# Designing a Minibinder Against Bacterial Mini-Ribonuclease 3

The most distinctive feature of this site is a tyrosine: a broad aromatic ring on a target helix, with greasy side chains and acids close by. The target is mini-ribonuclease 3 from bacteria, an enzyme that cuts RNA. The binder is a minibinder of 63 residues whose first two helices are the subject of the mutations below.

Target sequence: MEKEVDVALMSPLSLAYLGDALLEIYVRERVVMSGPYRIDVLHKKAVAYVNAYTQGQFYNRIEDRLTEEEVDVLKRGRNQKKKIPRNADMNAYRKSTGVEALFGYLYLMKREERLKELLSDFFRMVEGS

Starting binder sequence: QSPRERFEPELAATLLDKGYEALRTGEMTLEELEEIFRAFARVFSPRPAPYFRAFLERERRRG

Folding the sequences together gives this model.
């Protein structure tokens, strides 16, 4: 019997892999559309969004406002064992993996309005309000 | 227009690039990547499936 993909049972690292790619694309679009900037400025701006510290802060911001289902995905992503750079903040790095897993999950579950809501909140956090 | 539709081709290309790097560094296995590619094809879009399949076949040959 060939298994159908059950997104709820997918490996959290697989979900985070997808979420990492999604976040990179959404951030790139956001930064490019925010103004005419030179390419070196665009890269610097993008890094402000897609780093472990910033995504770890977002984890803390949203954890209490998620459904039980979403918290489960977030925490399972955070709890993954993976290589972490020796000089990296382990807590921030693991939390960023949780955020990425959540974005990947919502995307595959086709929860577009929820994904947009969280992305908007993420952009708002980074952009200073 | 949904973010899914707007980013589909770019997302597929980004996934392949990140997949190659993840295999090279040992961060992911081919089985994990196949799981994502299957999910993408069945839930979101089958259009990149030939490219995903070619990637997986090539990497399996490398052992």
């Amino acid at each position: 019997m060939e298994k159908e993909v059950d997104v709820a049972l997918m490996s959290p690292l697989s979900l985070a892999y997808l979420g990492d790619a999604l976040l990179e694309i959404y951030v790139r679009e956001r930064v490019v559309m925010s103004g005419p900037y030179r390419i070196d400025v665009l890269h610097k701006k993008a890094v402000a969004y897609v780093n472990a510290y910033t995504q770890g802060q977002f984890y803390n911001r949203i954890e209490d406002r998620l459904t039980e289902e979403e918290v489960d995905v977030l925490k399972r992503g955070r709890n993954q064992k993976k290589k972490i750079p020796r000089n990296a903040d382990m807590n921030a790095y693991r939390k960023s993996t949780g955020v990425e897993a959540l974005f990947g999950y919502l995307y595959l579950m086709k929860r577009e309005e929820r994904l947009k809501e969280l992305l908007s909140d993420f952009f708002r956090m980074v952009e200073g309000s | 227009q949904s973010p899914r539709e707007r980013f589909e081709p770019e997302l597929a290309a980004t996934l392949l690039d990140k997949g190659y790097e993840a295999l090279r560094t040992g961060e992911m296995t081919l089985e994990e990547l196949e799981e994502i590619f299957r999910a993408f094809a069945r839930v979101f879009s089958p259009r990149p499936a030939p490219y995903f399949r070619a990637f997986l076949e090539r990497e399996r040959r490398r052992g």

The tyrosine is Tyr17 of the target. Along the same stretch lie the nonpolar Leu18, Ala21, Leu22 and Ile25 and the acidic Asp20 and Glu24. Elsewhere the site offers Glu2 and Val5 near the start of the chain, Lys83 in a loop, and Tyr107, Leu108, Lys110 and Glu112 further on. A binder therefore meets grease, negative charge and positive charge within one surface.

Structures and binding outcomes alike are computed here; none has been measured in a laboratory. The starting design has no reliably modelled pose, so at first its contacts cannot be read. Each variant is compared with the best design so far and replaces it only if it is predicted to be better.

## E10I and T14A

The first variant carries two mutations in binder helix 1: E10I swaps an acid for a nonpolar side chain, and T14A trims a small polar one. Predicted affinity falls, and the starting design stays the best so far. Neither design has a dependable pose, so contacts cannot explain the drop or divide it between the two mutations.

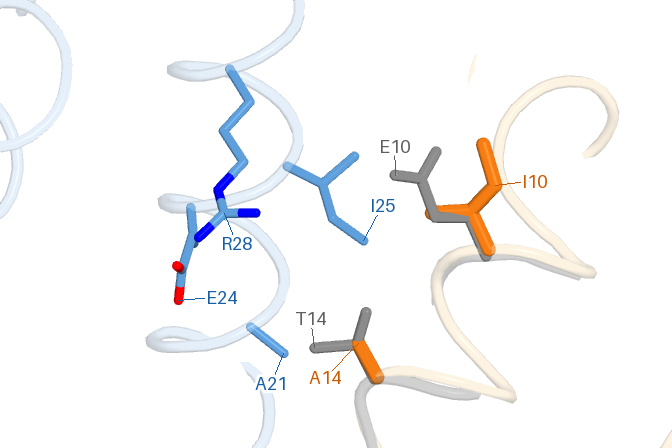
Close-up of E10I and T14A, with the old side chains gray, the new ones orange and the target's Ala21, Glu24, Ile25 and Arg28 blue. Here and below, any dashes link polar atoms that lie close in one sampled model; the discussion ignores those that don't recur across predictions.

## E32A

In binder helix 2, E32A removes a negative charge and leaves a short methyl side chain. The mutation is predicted to be harmless, with no real change in affinity, and it is not carried forward. The pose remains too uncertain to show what Glu32 does, though the result suggests that its charge matters little here.

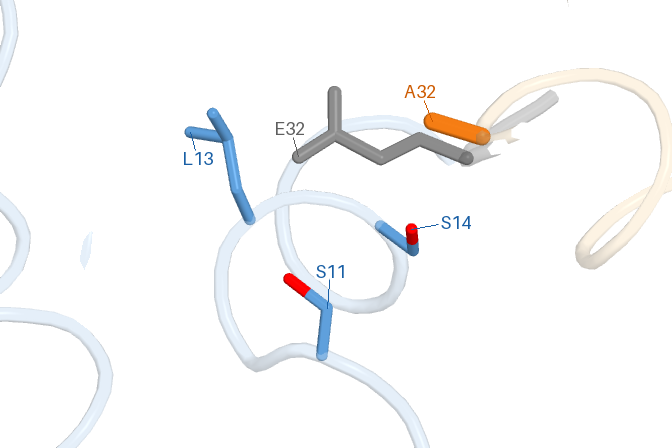
Close-up of E32A with the target's Ser11, Leu13 and Ser14.

## L11M

The next variant returns to helix 1 of the binder, where L11M exchanges one nonpolar side chain for another of similar size. It scores level with the best design so far, which stays in place. No contacts can be read, but the likeness of the two side chains may be why the prediction hardly moves.

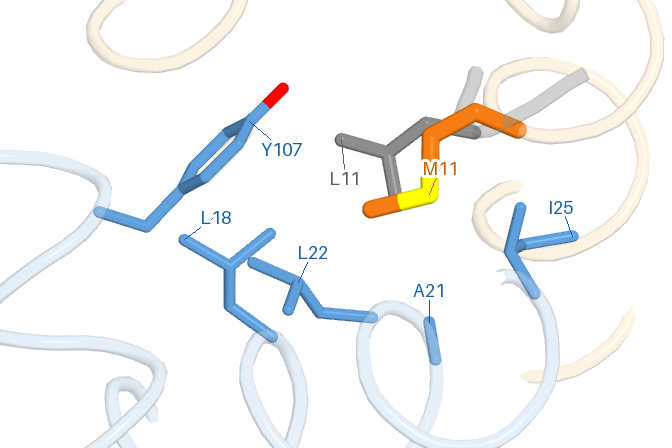
Close-up of L11M with the target's Leu18, Ala21, Leu22, Ile25 and Tyr107.

## P3N

P3N replaces a proline near the start of binder helix 1 with polar asparagine. Predicted affinity holds steady, and the mutation is set aside. Without a trustworthy pose, the role of Pro3 stays open.

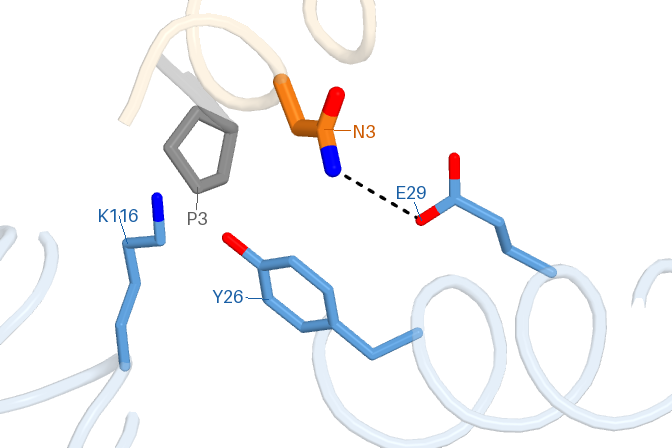
Close-up of P3N with the target's Tyr26, Glu29 and Lys116.

## L11A and R38K

This variant cuts Leu11 down to alanine in L11A and, in binder helix 2, trades one positive side chain for another in R38K. It scores below the best design so far, which is kept. Alanine offers much less nonpolar surface than leucine, which may contribute, but the mutations come together and the contacts remain unreadable.

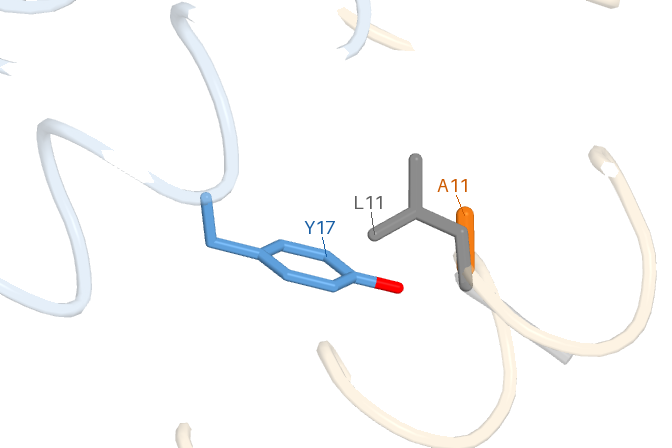
Close-up of L11A with the target's Tyr17, the old binder laid onto the new pose.

## R4E

R4E reverses a charge near the start of binder helix 1, from positive to negative. Predicted affinity rises, and this variant becomes the best design so far. Its pose is now modelled well enough to read contacts, yet Glu4 itself keeps no lasting contact with the target. The improvement is therefore plain in the prediction but unexplained by the interface.

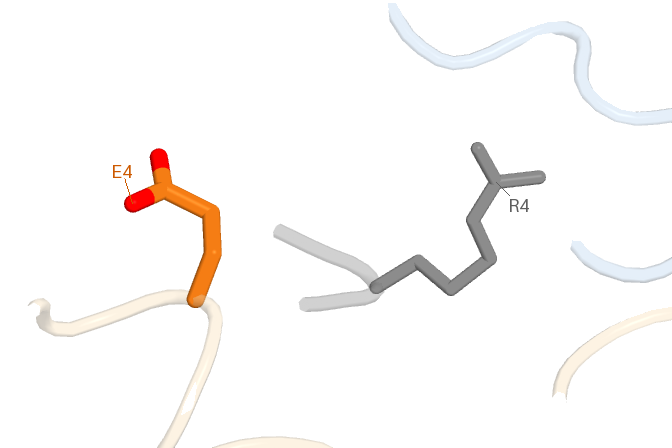
Close-up of R4E, the old binder laid onto the new pose, with no target residue close enough to be drawn.

## T14A and T25Y

Built on R4E, the next variant combines T14A in the middle of binder helix 1 with T25Y at its far end. Predicted affinity drops sharply, so R4E alone is carried on. Before the change, Thr14 rests against the target's Ala21, and the backbone of Thr25 hydrogen-bonds to Lys83. Afterward the pose is no longer reliable. Tyrosine is far bulkier than threonine and may fit poorly, but the loss cannot be assigned to either mutation.

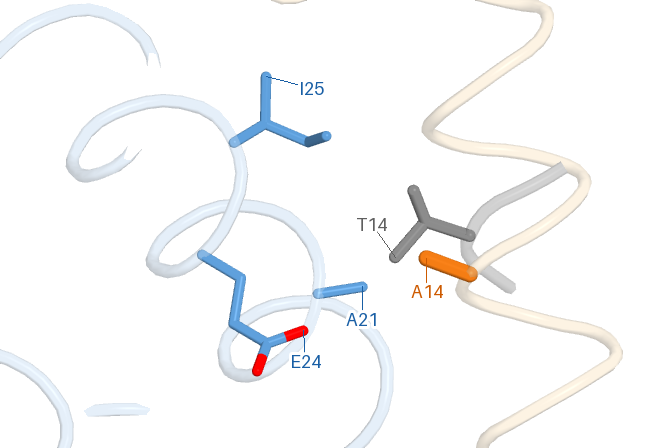
Close-up of T14A with the target's Ala21, Glu24 and Ile25.

## L15Y and R42Q

L15Y puts a larger, partly polar ring in binder helix 1, while R42Q removes a positive charge from helix 2. Together they are predicted to be very harmful, and the best design so far is unchanged. Leu15 had lain against the target's Tyr17, Leu18 and Ala21, with a backbone hydrogen bond to Tyr17. The side chain of Arg42 had hydrogen-bonded to the backbone of Lys3 and touched Lys3 and Val5. The variant gives no dependable pose; the added bulk at position 15 is one possible reason.

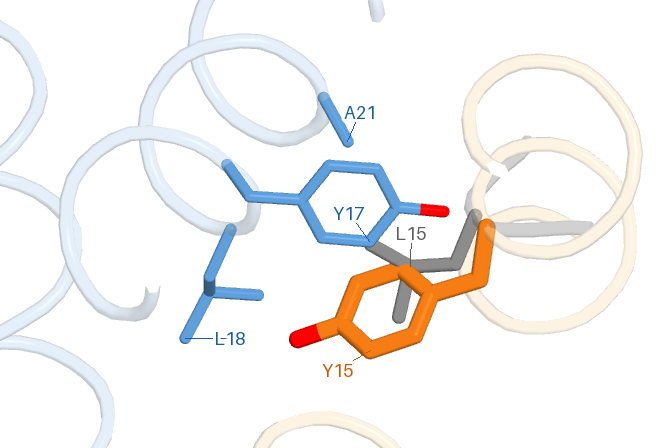
Close-up of L15Y with the target's Tyr17, Leu18 and Ala21.

## K18H and I36V

Here K18H alters a basic residue in binder helix 1, and I36V shortens a nonpolar one in helix 2. The modelled interaction gets weaker, and neither mutation is kept. Lys18 had paired its charge with the target's Asp20 and Glu24 while lying along Tyr17, Asp20 and Ala21; Ile36 had met Ser14, Tyr17 and Leu18. Histidine is usually less positively charged than lysine, which may weaken the pairing with the acids, though I36V could share the blame.

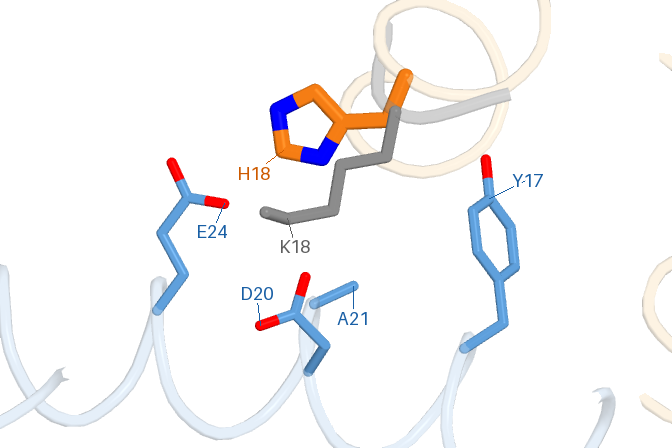
Close-up of K18H with the target's Tyr17, Asp20, Ala21 and Glu24.

## L15I and E35V

L15I changes only the branching of a nonpolar side chain in helix 1 of the binder, whereas E35V replaces an acid in helix 2 with a nonpolar residue. The pair scores below the best design so far. Ile15 keeps the backbone hydrogen bond to the target's Tyr17 but, of its three packing partners, holds only Ala21. Glu35 had hydrogen-bonded to Ser14 and touched Met10; Val35 meets Val5 instead. The whole pose shifts, and binder Phe7 leaves Leu22, Ile25 and Tyr26 for Arg28, Ile39 and Leu42. Valine's side chain cannot hydrogen-bond to Ser14, which may matter, but the two effects are not separated.

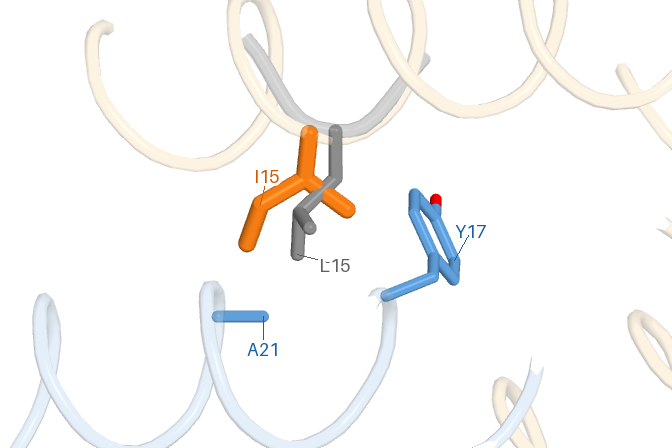
Close-up of L15I with the target's Tyr17 and Ala21, the old binder laid onto the new pose.

## L16M and V43E

L16M is a mild nonpolar exchange in binder helix 1; V43E places a negative charge in helix 2. Predicted affinity falls a long way, and the best design so far stands. Leu16 had only grazed the target's Tyr17. Val43 had been more engaged, lying against Leu108 and Lys110 with a backbone hydrogen bond to Lys110. The new pose is unreliable. A charged side chain suits nonpolar Leu108 poorly, a likely but unisolated cause.

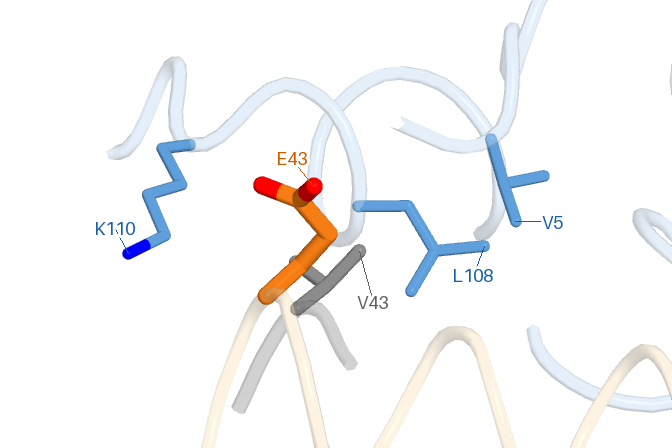
Close-up of V43E with the target's Val5, Leu108 and Lys110.

## G19P and R42I

G19P introduces proline within binder helix 1, and R42I puts a nonpolar side chain in place of a charged one in helix 2. This variant lands far below the best design so far and is dropped. Gly19 had made a backbone hydrogen bond to the target's Tyr17, while Arg42 had reached the backbone of Lys3 and packed against Lys3 and Val5. No dependable pose remains. Proline tends to disrupt helices, so it may be partly responsible, alongside the loss of arginine.

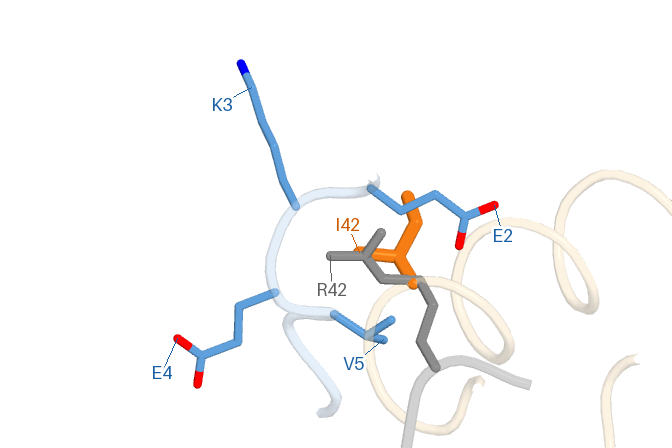
Close-up of R42I with the target's Glu2, Lys3, Glu4 and Val5, the variant laid onto the earlier design's pose.

## E27R and F44K

E27R reverses a charge in the loop between the binder's helices, and F44K turns an aromatic residue in helix 2 into a basic one. Predicted affinity increases greatly, and both mutations join R4E in the best design so far. Phe44 had packed against the target's Tyr107, Leu108 and Lys110. Lys44 retains only Tyr107 but gains a salt bridge with Glu112, an attraction of opposite charges that may help. Position 27 makes only light contact either way, with Leu13 and Tyr93 before and Leu13 and Lys83 after. Val43 also gains Val5, while Gly19 loses its hydrogen bond to Tyr17 and Arg42 its packing on Lys3. The share owed to each mutation is unknown.

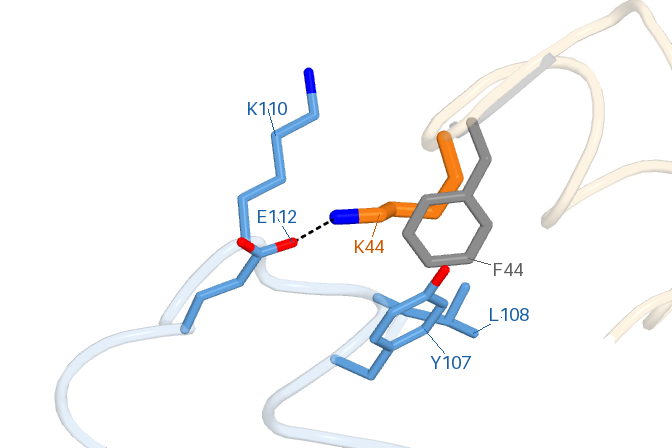
Close-up of F44K with the target's Tyr107, Leu108, Lys110 and Glu112.

## M28I and K44F

This variant pairs M28I, a nonpolar exchange in the binder's loop, with K44F, which restores the aromatic ring in helix 2. It is predicted to be very harmful, and the best design so far keeps Met28 and Lys44. Ile28 still packs on the target's Tyr17, as Met28 does. Phe44 regains Leu108 and Lys110 but gives up the salt bridge with Glu112, a plausible reason for the fall. Other contacts move both ways: Gly19 and Ala22 gain Tyr17 and Glu32 gains Ser11, while Ile36 loses Leu18, Phe37 loses Tyr17 and Val43 loses Val5.

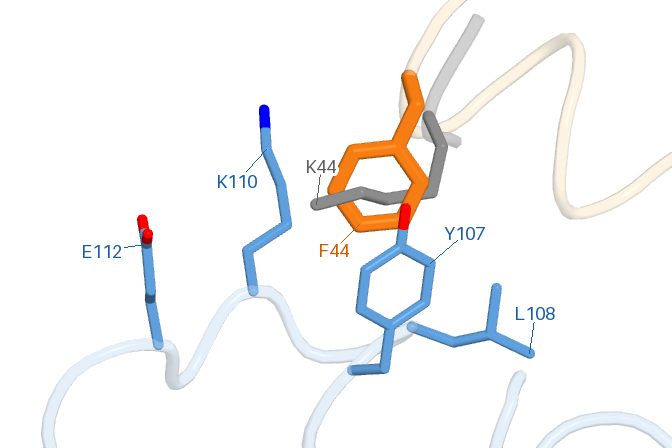
Close-up of K44F with the target's Tyr107, Leu108, Lys110 and Glu112.

## R27L

R27L, tested alone, replaces the loop's new positive charge with a nonpolar side chain. Predicted affinity decreases, so Arg27 stays. Both residues only skim the target: Arg27 touches Leu13 and Lys83, Leu27 touches Leu13, Lys82 and Tyr93. Elsewhere, Lys18 loses packing on Glu24 and Phe37 loses Tyr17, while Gly19 regains its backbone hydrogen bond to Tyr17. These mixed changes do not clearly explain the result.

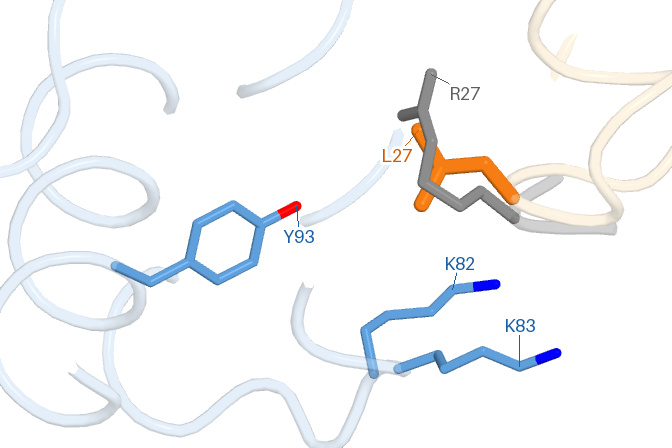
Close-up of R27L with the target's Lys82, Lys83 and Tyr93.

## R42P

R42P is also a single mutation, replacing a charged residue in binder helix 2 with proline. The modelled interaction becomes much weaker, and Arg42 is retained. In the best design so far, Arg42 forms a salt bridge with the target's Glu2 and packs on Glu2 and Val5; Pro42 holds no lasting contact. Uncharged proline cannot replace that salt bridge, a likely part of the loss. Nearby, Ala39 gains Val5 as Val43 loses it.

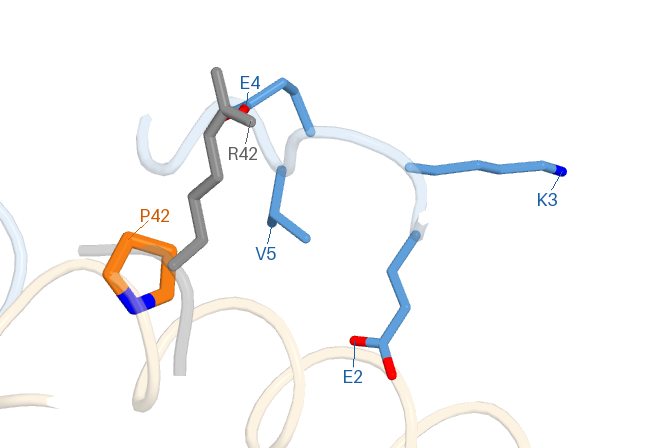
Close-up of R42P with the target's Glu2, Lys3, Glu4 and Val5.

## K18E and R42Y

K18E reverses a charge in binder helix 1, and R42Y exchanges a charged side chain for an aromatic one in helix 2. Predicted affinity plunges, and neither mutation is adopted. Lys18 had formed salt bridges with the target's Asp20 and Glu24, and Arg42 one with Glu2. The variant has no reliable pose. Glutamate would bring negative charge toward two acids, so repulsion is a reasonable inference, though R42Y may be just as costly.

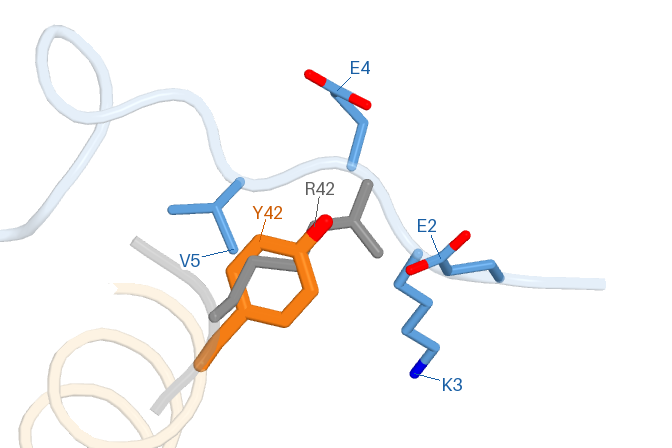
Close-up of R42Y with the target's Glu2, Lys3, Glu4 and Val5, the variant laid onto the earlier design's pose.

## V43I

V43I enlarges a nonpolar side chain in binder helix 2 by one carbon. It is predicted to be harmless, with affinity essentially unchanged, and Val43 remains. Ile43 keeps every contact: packing on the target's Val5, Leu108 and Lys110, and the backbone hydrogen bond to Lys110. The side chain of Lys44 also gains a hydrogen bond to the backbone of Tyr107, without a visible benefit. The similar chemistry of the two residues fits this result.

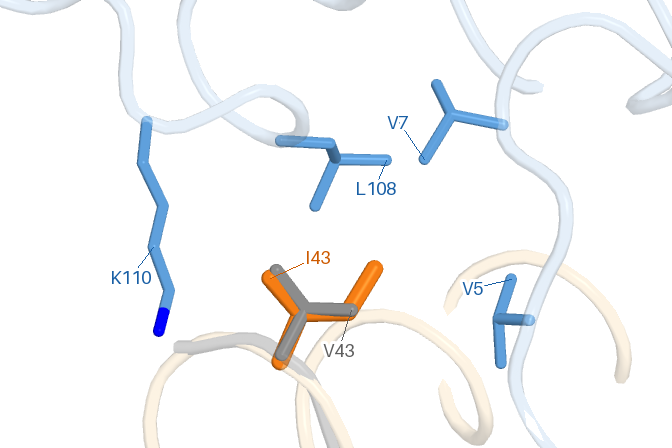
Close-up of V43I with the target's Val5, Val7, Leu108 and Lys110.

## The final design

The best design overall carries R4E, E27R and F44K. Its predicted affinity is far above that of the starting design, and its pose is modelled with confidence.

Final binder sequence: QSPEERFEPELAATLLDKGYEALRTGRMTLEELEEIFRAFARVKSPRPAPYFRAFLERERRRG

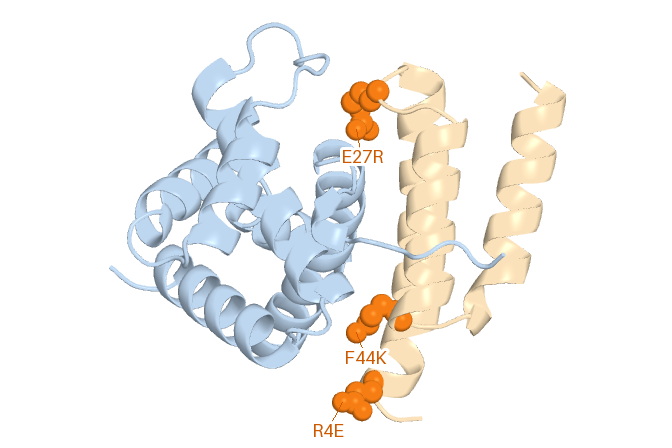
The whole final complex, target pale blue and binder pale orange, with the side chains that differ from the start as orange spheres.

## What this target wants from a binder

The predictions favor a nonpolar core facing target Tyr17 and its neighbors. In the final model, Leu11, Leu15, Met28, Leu33, Ile36 and Phe37 of the binder all meet Tyr17 or the greasy residues beside it, and Phe7 reaches Leu22, Ile25, Tyr26 and Tyr107. Position 11 appears to tolerate methionine, while alanine there coincides with a loss. Leucine looks best at position 15, but both alternatives arrive with a second mutation.

Around that core, the predictions favor positive charge opposite the target's acids: Lys18 near Asp20 and Glu24, Arg42 near Glu2, and Lys44 near Glu112. Arg42 has the firmest support, since R42P alone is very harmful and every variant with an uncharged residue there does badly. The cases for Lys18 and Lys44 are consistent but rest on paired mutations. Position 43 suits a nonpolar residue, valine or isoleucine, beside Val5 and Leu108; glutamate is best avoided, with the caution that it was tested alongside L16M.

Some preferences lie beyond what contacts explain. Glu4 helps without touching the target, and Arg27 outscores leucine despite only light contact. The predictions advise keeping both, and being wary of proline in the helices and of negative charge facing Asp20 and Glu24.